Swapping side chains in a minibinder for a Frankiaceae oxidoreductase

The target is a nitroreductase family deazaflavin-dependent oxidoreductase from Frankiaceae.

Target sequence: MRLTTKIDPRSPDFDRKGFNRALITEYRANNGTLTTTLPEAALLLLTTVGTRSGRPHTTPLGYILDGSPDRIVVFASNLASAAHPDWYRNLVANPRVTVELGADRFDAAASTTAGPERERLYQALIDEIPSIRDHQGQTSREIPVVLLRAVR

Starting binder sequence: QESDAGYLSYEEFKEKVEELMERFKGNEDVRRFIKRELEIFEKQSPNYKYSYKAFLRSLFFALQ

In silico complex, binder last:
């Protein structure tokens, strides 16, 4: 039986959660390759522990690598809004996270970068994704630059 | 060397962005952000050639 990953259009308030669920389902079924939900996207799945629920919450994220596949950089933008995304709040409370990258699944230690390390990684993000500067410019919140260090 | 293989014409690119917009028709915050991202991306794209892969990469850094 073939499973479809299309988002259910019956939801009157179709939102990011429904889209993310369909994307995660396809990502896992295809070893990180997306052909239906969002072809050509290069993403990872980040699983954090919910601060209120204590349950795992998985979020697809864009990323870059910092010289090694064991050093992964993500950006806690949340549409460049004034509020941190929940996945960021979760990893601040519990920095032990799980990463799925392609067919690979591993634990990582998450940290919010600051000072010279943040400056270097923020510039690396802009070098690869120039619009990151515009995203930061859309909010007075300093958007966290998060480093995920693989624990293998 | 992804020469021209990953680039679309402006019309093809806009069609793919419109399809993406339709998947979020219940979420005006996301739709507004996609429109803003499109404006940023069009300003940065040389010679009217457009990479949808690069656009999605940029968008997904912000979307979550």
């Amino acid at each position: 039986m073939r499973l479809t990953t299309k988002i259910d259009p019956r939801s009157p308030d179709f939102d990011r959660k429904g889209f993310n669920r369909a994307l995660i389902t396809e990502y896992r079924a295809n070893n990180g390759t997306l052909t239906t939900t969002l072809p050509e996207a290069a993403l990872l799945l980040l699983t954090t522990v919910g601060t209120r629920s204590g349950r795992p919450h998985t979020t697809p994220l864009g990323y870059i690598l910092d010289g090694s596949p064991d050093r992964i950089v993500v950006f806690a933008s949340n549409l460049a809004s004034a509020a941190h995304p929940d996945w960021y709040r979760n990893l601040v409370a519990n920095p032990r996270v799980t990463v799925e990258l392609g067919a690979d699944r591993f634990d990582a230690a998450a940290s919010t970068t600051a000072g010279p390390e943040r400056e270097r990684l923020y510039q690396a993000l802009i070098d690869e994704i120039p619009s990151i500067r515009d995203h930061q410019g859309q909010t007075s919140r300093e958007i966290p630059v998060v480093l995920l260090r693989a624990v293998r | 060397q992804e020469s021209d293989a990953g680039y679309l014409s402006y019309e093809e690119f806009k069609e793919k962005v419109e399809e993406l917009m339709e998947r979020f028709k219940g979420n005006e915050d996301v739709r507004r952000f996609i429109k803003r991202e499109l404006e940023i991306f069009e300003k940065q794209s040389p010679n009217y050639k457009y990479s949808y892969k690069a656009f999605l990469r940029s968008l997904f850094f912000a979307l979550q």

All structures and binding effects described here are computed predictions, and none is an experimental measurement.

1. Does alanine in place of the binder's Glu37 cost us anything in binding? Yes, binding is predicted to weaken. Glu37, in the second helix, hydrogen-bonds to the target's Ser131 and His135, which alanine's methyl group cannot do. The binder's Arg23 also lets go of target Thr37. Losing the glutamate's polar contacts is the likely cause, and the starting design remains the running best.

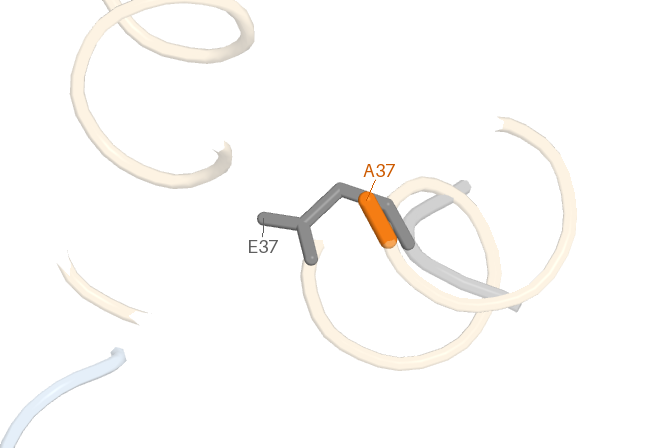
Alanine in place of Glu37, with the old binder laid onto the new pose; old side chains are gray, new ones orange and target residues blue, though none is near enough to appear here. These views use one predicted model apiece and draw its polar contacts as dashes; a bond that most other predictions lack is treated as absent in the text.

2. Where does glutamine in place of the binder's Lys25 belong: stronger binder, weaker binder or no change? No change is predicted. In the loop after the first helix, lysine only grazes the target's Phe14, and glutamine only grazes its Asp15. The binder's Asn27 settles against that aspartate, to no evident benefit. The swap is not kept.

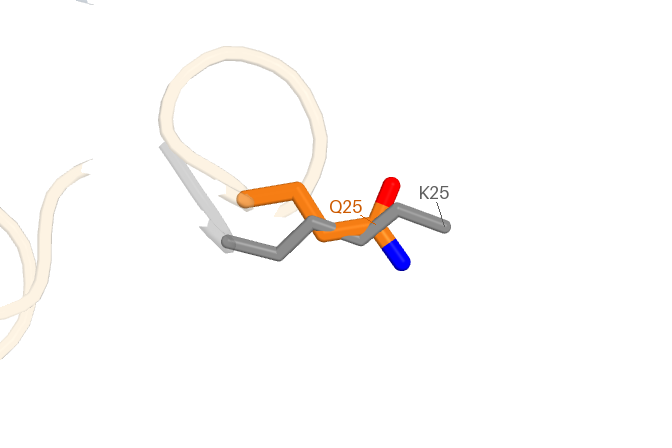
Glutamine in place of Lys25, with no target residue close enough to draw.

3. Does glycine in place of Glu37 make this binder stickier? No, it is modelled as less sticky. The hydrogen bonds to the target's Ser131 and His135 disappear again, this time with no other contacts lost, which points more directly to the glutamate. Glycine may also loosen the helix. Glu37 stays.

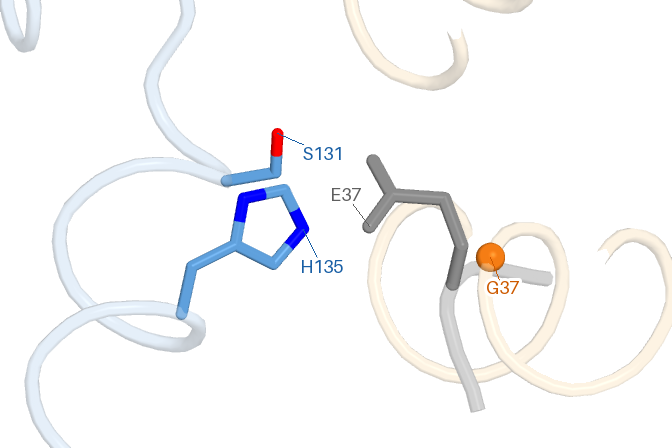
Glycine in place of Glu37, with the target's Ser131 and His135.

4. Could you say whether arginine in place of the binder's Tyr52 is favourable? It is predicted to be neutral. Neither side chain at this third-helix position keeps hold of the target. Elsewhere, the binder's Lys16, Leu20 and Val30 gain contacts, while its Arg23 leaves target Thr37 and its Glu37 loses the bond to target Ser131. These shifts may offset one another, and the running best stands.

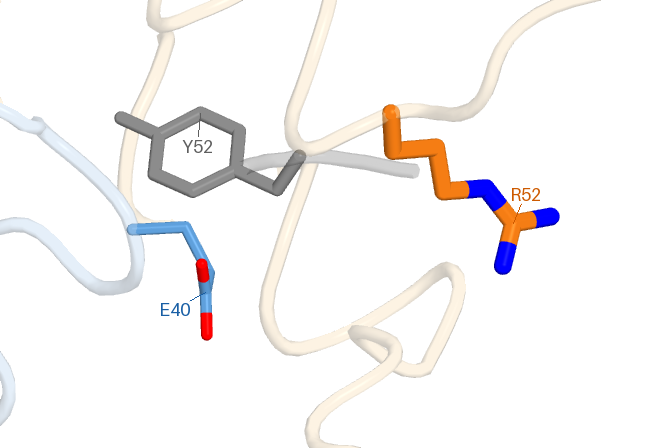
Arginine in place of Tyr52, with the target's Glu40.

5. Do tyrosine in place of Phe24, glycine in place of Arg36 and alanine in place of Glu37 together hurt the binder? Yes, they hurt predicted binding. Position 24, in the first helix, trades contact with the target's Phe19 for contact with its Thr37, including a hydrogen bond to the backbone. The second helix loses its hydrogen bonds to target Gln138, Ser131 and His135, and the binder shifts on the target. Alanine at 37 is harmful alone, so the other swaps cannot be judged separately. None is kept.

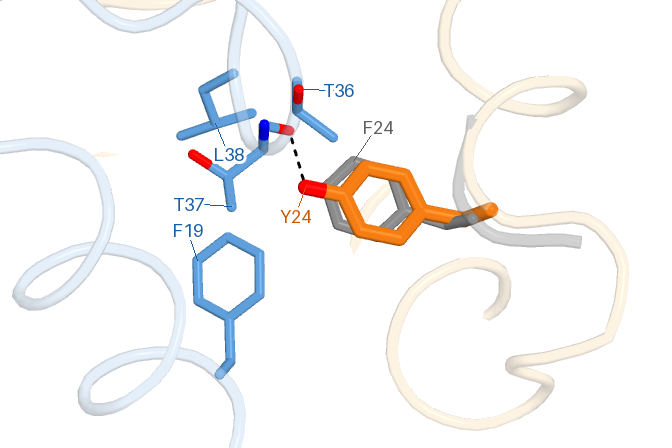
Tyrosine in place of Phe24, with the old binder laid onto the new pose and the target's Phe19, Thr36, Thr37 and Leu38.

6. Do methionine in place of Phe24, leucine in place of Val30 and proline in place of Gln64 improve the binder, or are they a liability? Together they are a predicted liability. Methionine still meets the target's Phe19, and leucine, like valine, just brushes its Leu79. The binder's last residue changes more: glutamine hydrogen-bonds to target Asn20 and, through its own backbone, Trp87, whereas proline simply rests against Arg16, Asn78 and Leu79. Neighbouring binder Leu63 also loses its backbone bond to target Arg16. Proline's rigid ring is a plausible culprit, though it is not tested alone. All three are dropped.

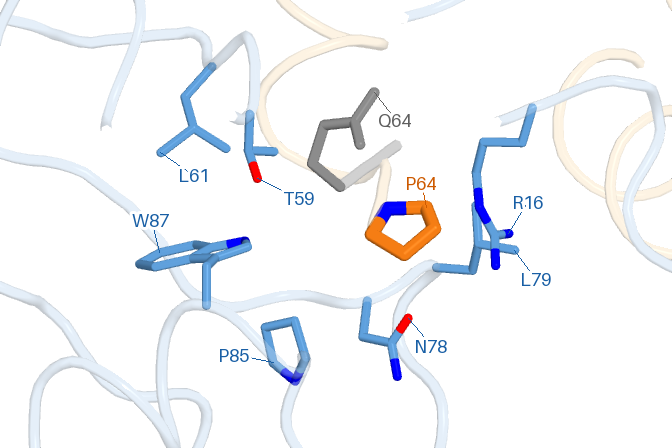
Proline in place of Gln64, with target residues including Arg16, Asn78, Leu79 and Trp87.

7. Does methionine in place of the binder's Lys25 cost us anything? No, binding is expected to hold. Lysine's faint touch on the target's Phe14 goes, and methionine finds no lasting partner. With glutamine also neutral, this loop side chain seems to contribute little in this design. The running best is unchanged.

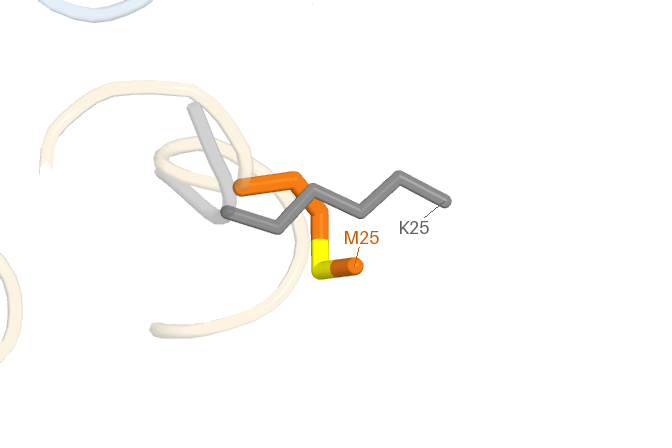
Methionine in place of Lys25, with no target residue within drawing range.

8. Does glutamine in place of Glu37 give a stronger binder, a weaker binder or no change? A weaker binder is predicted. Glutamine has nearly the same shape and keeps the hydrogen bond to the target's His135, but loses the one to Ser131. That bond also vanishes in trial 4 without a net penalty, so the negative charge itself may matter, which would fit alanine and glycine too. Glu37 is retained.

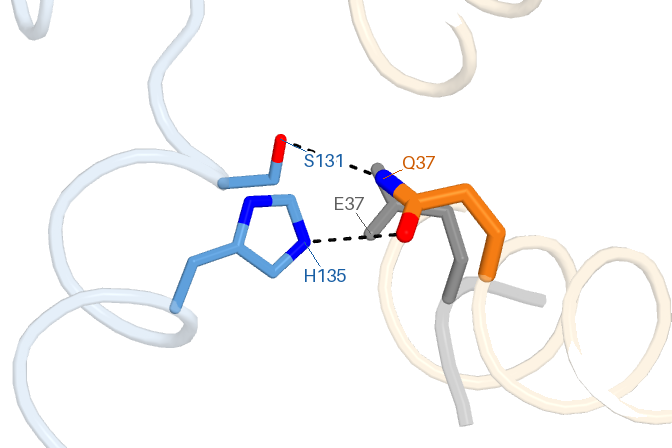
Glutamine in place of Glu37, with the target's Ser131 and His135.

9. Does aspartate in place of Asn27 make this binder stickier? Yes, it is modelled as stickier. Asparagine, in the loop between the first two helices, only skims the target's Asp15 and Arg16. Aspartate lies against Asp15 and hydrogen-bonds to the backbone of Arg16. That bond, and perhaps the arginine's positive charge, apparently outweighs the repulsion between the aspartates. The binder's Lys53 also gains a salt bridge to target Glu40, while its Arg23 leaves target Thr37. This design becomes the running best.

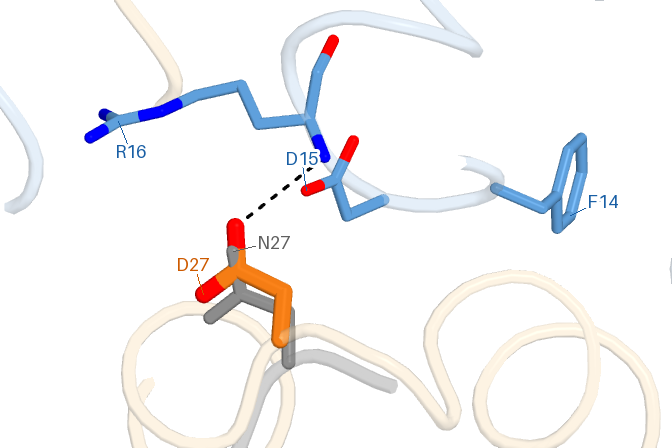
Aspartate in place of Asn27, with the target's Phe14, Asp15 and Arg16.

10. Would you call isoleucine in place of the binder's Leu63 favourable? It is neither favourable nor harmful in the prediction. At the end of the third helix, leucine leans on the target's Arg16 and Phe19, whereas isoleucine leans on its Leu79. Both keep a backbone hydrogen bond to Arg16, so one hydrophobic contact seems to substitute for another. Leu63 stays.

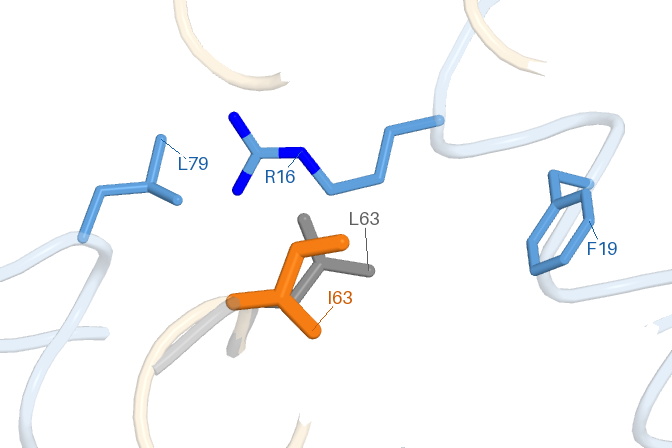
Isoleucine in place of Leu63, with the target's Arg16, Phe19 and Leu79.

11. Does asparagine in place of Ile40 hurt the binder? No, predicted binding is essentially unchanged. Isoleucine, in the second helix, rests on the target's Asp134, and asparagine makes no stable contact. The binder's Glu37 loses its bond to target Ser131 but sits against His135. A hydrophobic side chain touching a charged one probably offers little to lose. The swap is not carried forward.

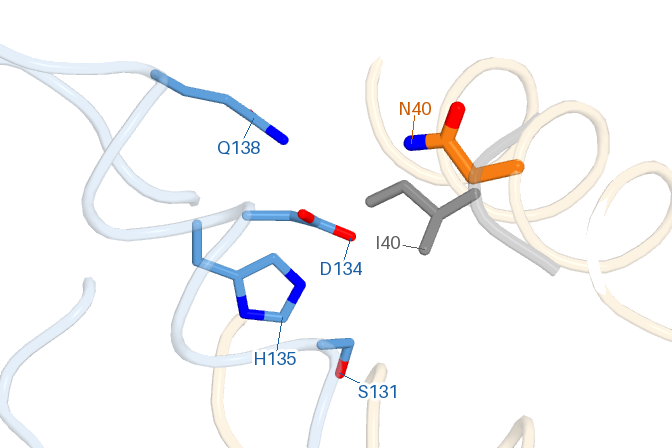
Asparagine in place of Ile40, with the target's Ser131, Asp134, His135 and Gln138.

12. Does threonine in place of the binder's Phe24 improve binding, or is it a liability? Neither; it is computed to be neutral. The ring lies against the target's Asp15, Arg16 and Phe19, while the smaller threonine touches its Phe14. The binder's Asp27 also moves onto that phenylalanine, and its Arg23 and Leu63 leave target Phe19. An aromatic ring seems dispensable here, but with no gain the running best keeps it.

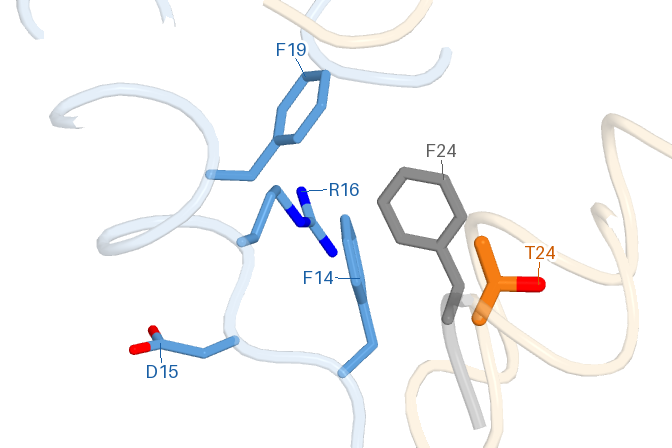
Threonine in place of Phe24, with the target's Phe14, Asp15, Arg16 and Phe19.

13. Do isoleucine in place of Arg23, tyrosine in place of Val30 and alanine in place of Phe33 cost the binder anything? No, together they gain predicted binding. Isoleucine, in the first helix, keeps arginine's contact with the target's Phe19 and adds Leu3 and Ile7, a hydrophobic group that should suit it better than a charged side chain. In the second helix, tyrosine meets target Arg16 and Leu79 as valine does, while alanine gives up His135 and scarcely reaches Leu79. Shrinking position 33 may make room for the tyrosine, but no swap can take the credit alone. All three join the running best.

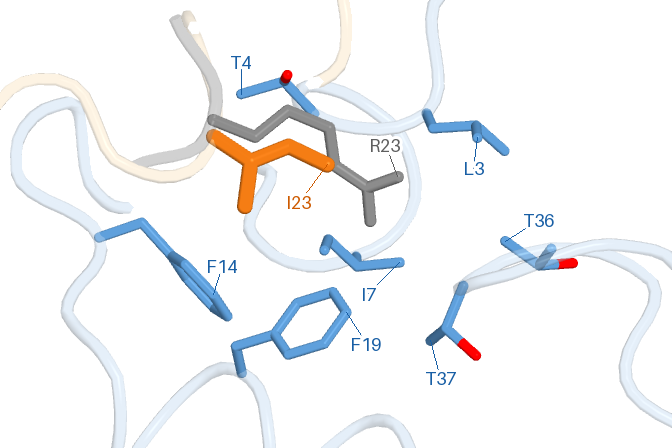
Isoleucine in place of Arg23, with target residues including Leu3, Ile7, Phe14 and Phe19.

14. Which bin takes methionine in place of the binder's Phe60: stronger, weaker or no change? Stronger, according to the prediction. From the third helix, phenylalanine touches the target's Phe19, Leu23, Leu38, Leu43 and Pro60, and methionine retains only Leu38 and Leu43. These local contacts do not explain the gain. The flexible side chain may let the binder seat differently: its Lys16 forms a salt bridge with target Glu40, and its Phe24 and Asp27 reach target Phe14. Met60 enters the running best.

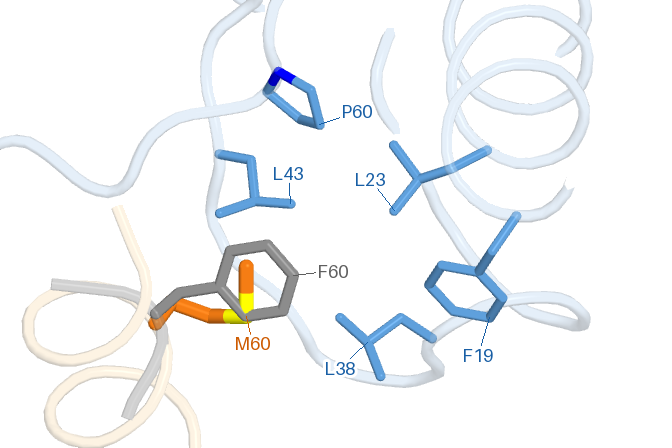
Methionine in place of Phe60, with the target's Phe19, Leu23, Leu38, Leu43 and Pro60.

15. Does lysine in place of Phe41 make this binder stickier? No, it is modelled as about equally sticky. Phenylalanine, in the second helix, has no persistent contact with the target, and lysine merely grazes its Ser131. The position seems too peripheral for this change in chemistry to matter. Phe41 stays.

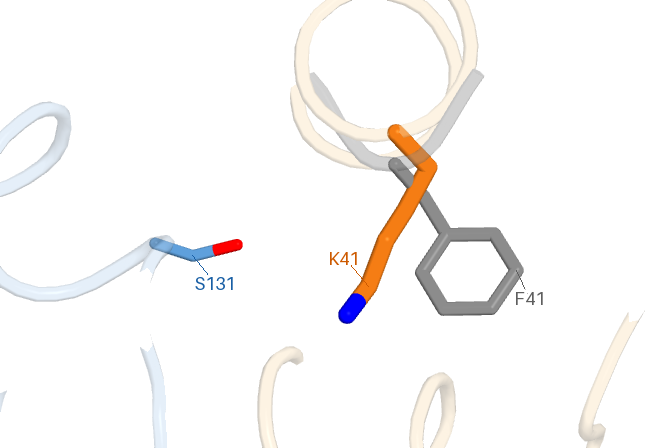
Lysine in place of Phe41, with the target's Ser131.

16. Could you say whether isoleucine in place of Ser3, threonine in place of Ser9 and leucine in place of Tyr30 are favourable for the binder? No, the set is predicted to be unfavourable. Positions 3 and 9, in the opening loop, stay clear of the target before and after. Tyrosine lies against the target's Phe14, Arg16 and Leu79, whereas leucine makes only glancing contact with its Met1, Leu3 and Arg16. The binder's Met60 also loses target Leu38. Removing the broad ring is the likeliest cause, though it is not isolated. The swaps are discarded.

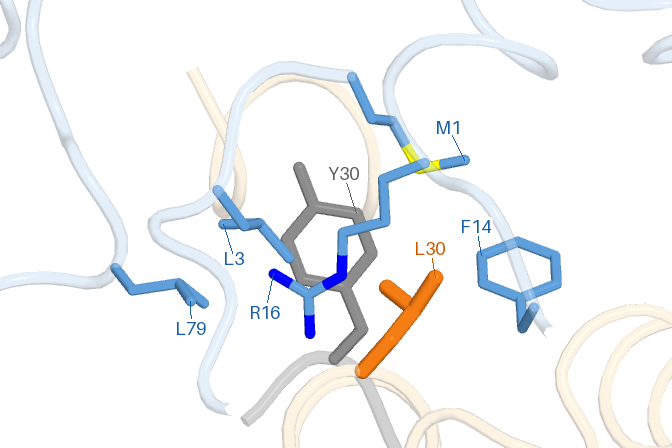
Leucine in place of Tyr30, with the target's Met1, Leu3, Phe14, Arg16 and Leu79.

The best design overall comes from trial 14 and carries Ile23, Asp27, Tyr30, Ala33 and Met60. It is predicted to bind far better than the starting design, with a confidently modelled interface.

Final binder sequence: QESDAGYLSYEEFKEKVEELMEIFKGDEDYRRAIKRELEIFEKQSPNYKYSYKAFLRSLMFALQ

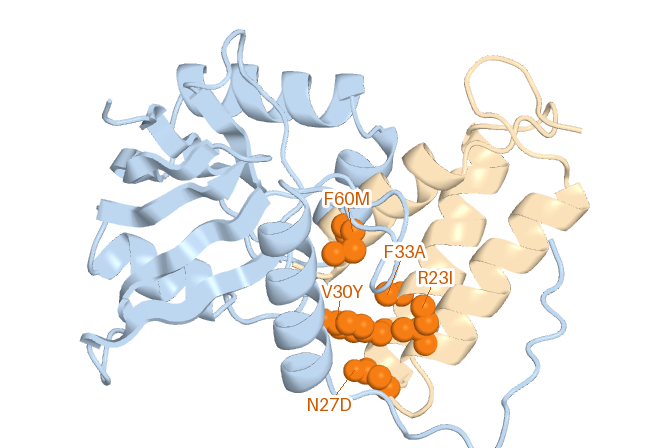
The whole final complex, with the target pale blue, the binder pale orange and side chains that differ from the start as orange spheres.

What does this target want from a binder? The predictions favor glutamate at binder position 37, facing the target's Ser131 and His135, and aspartate at 27, which forms a salt bridge with target Arg16 in the final model. They favor methionine over phenylalanine at 60, against target Leu38 and Leu43. As a set, they also favor hydrophobic Ile23 beside target Phe14 and Phe19, aromatic Tyr30 across target Phe14, Arg16 and Leu79, and a small residue at 33.

Other modelled contacts are never tested by a lone swap. The binder's Phe61 nestles among target Tyr63, Phe75, Leu125, Ile129 and Ile132, its Arg57 and Lys16 pair with target Glu128 and Glu40 respectively, and its Arg36 and Gln64 supply hydrogen bonds. In the final model, the first helix also lies along the target's opening residues.

Binder positions 24, 25, 40, 41, 52 and 63 tolerate the single swaps tried, without predicted gain. The predictions argue most clearly against removing the charge at 37, even with glutamine. Less certainly, since these come in combinations, they discourage proline at 64 and leucine in place of Tyr30.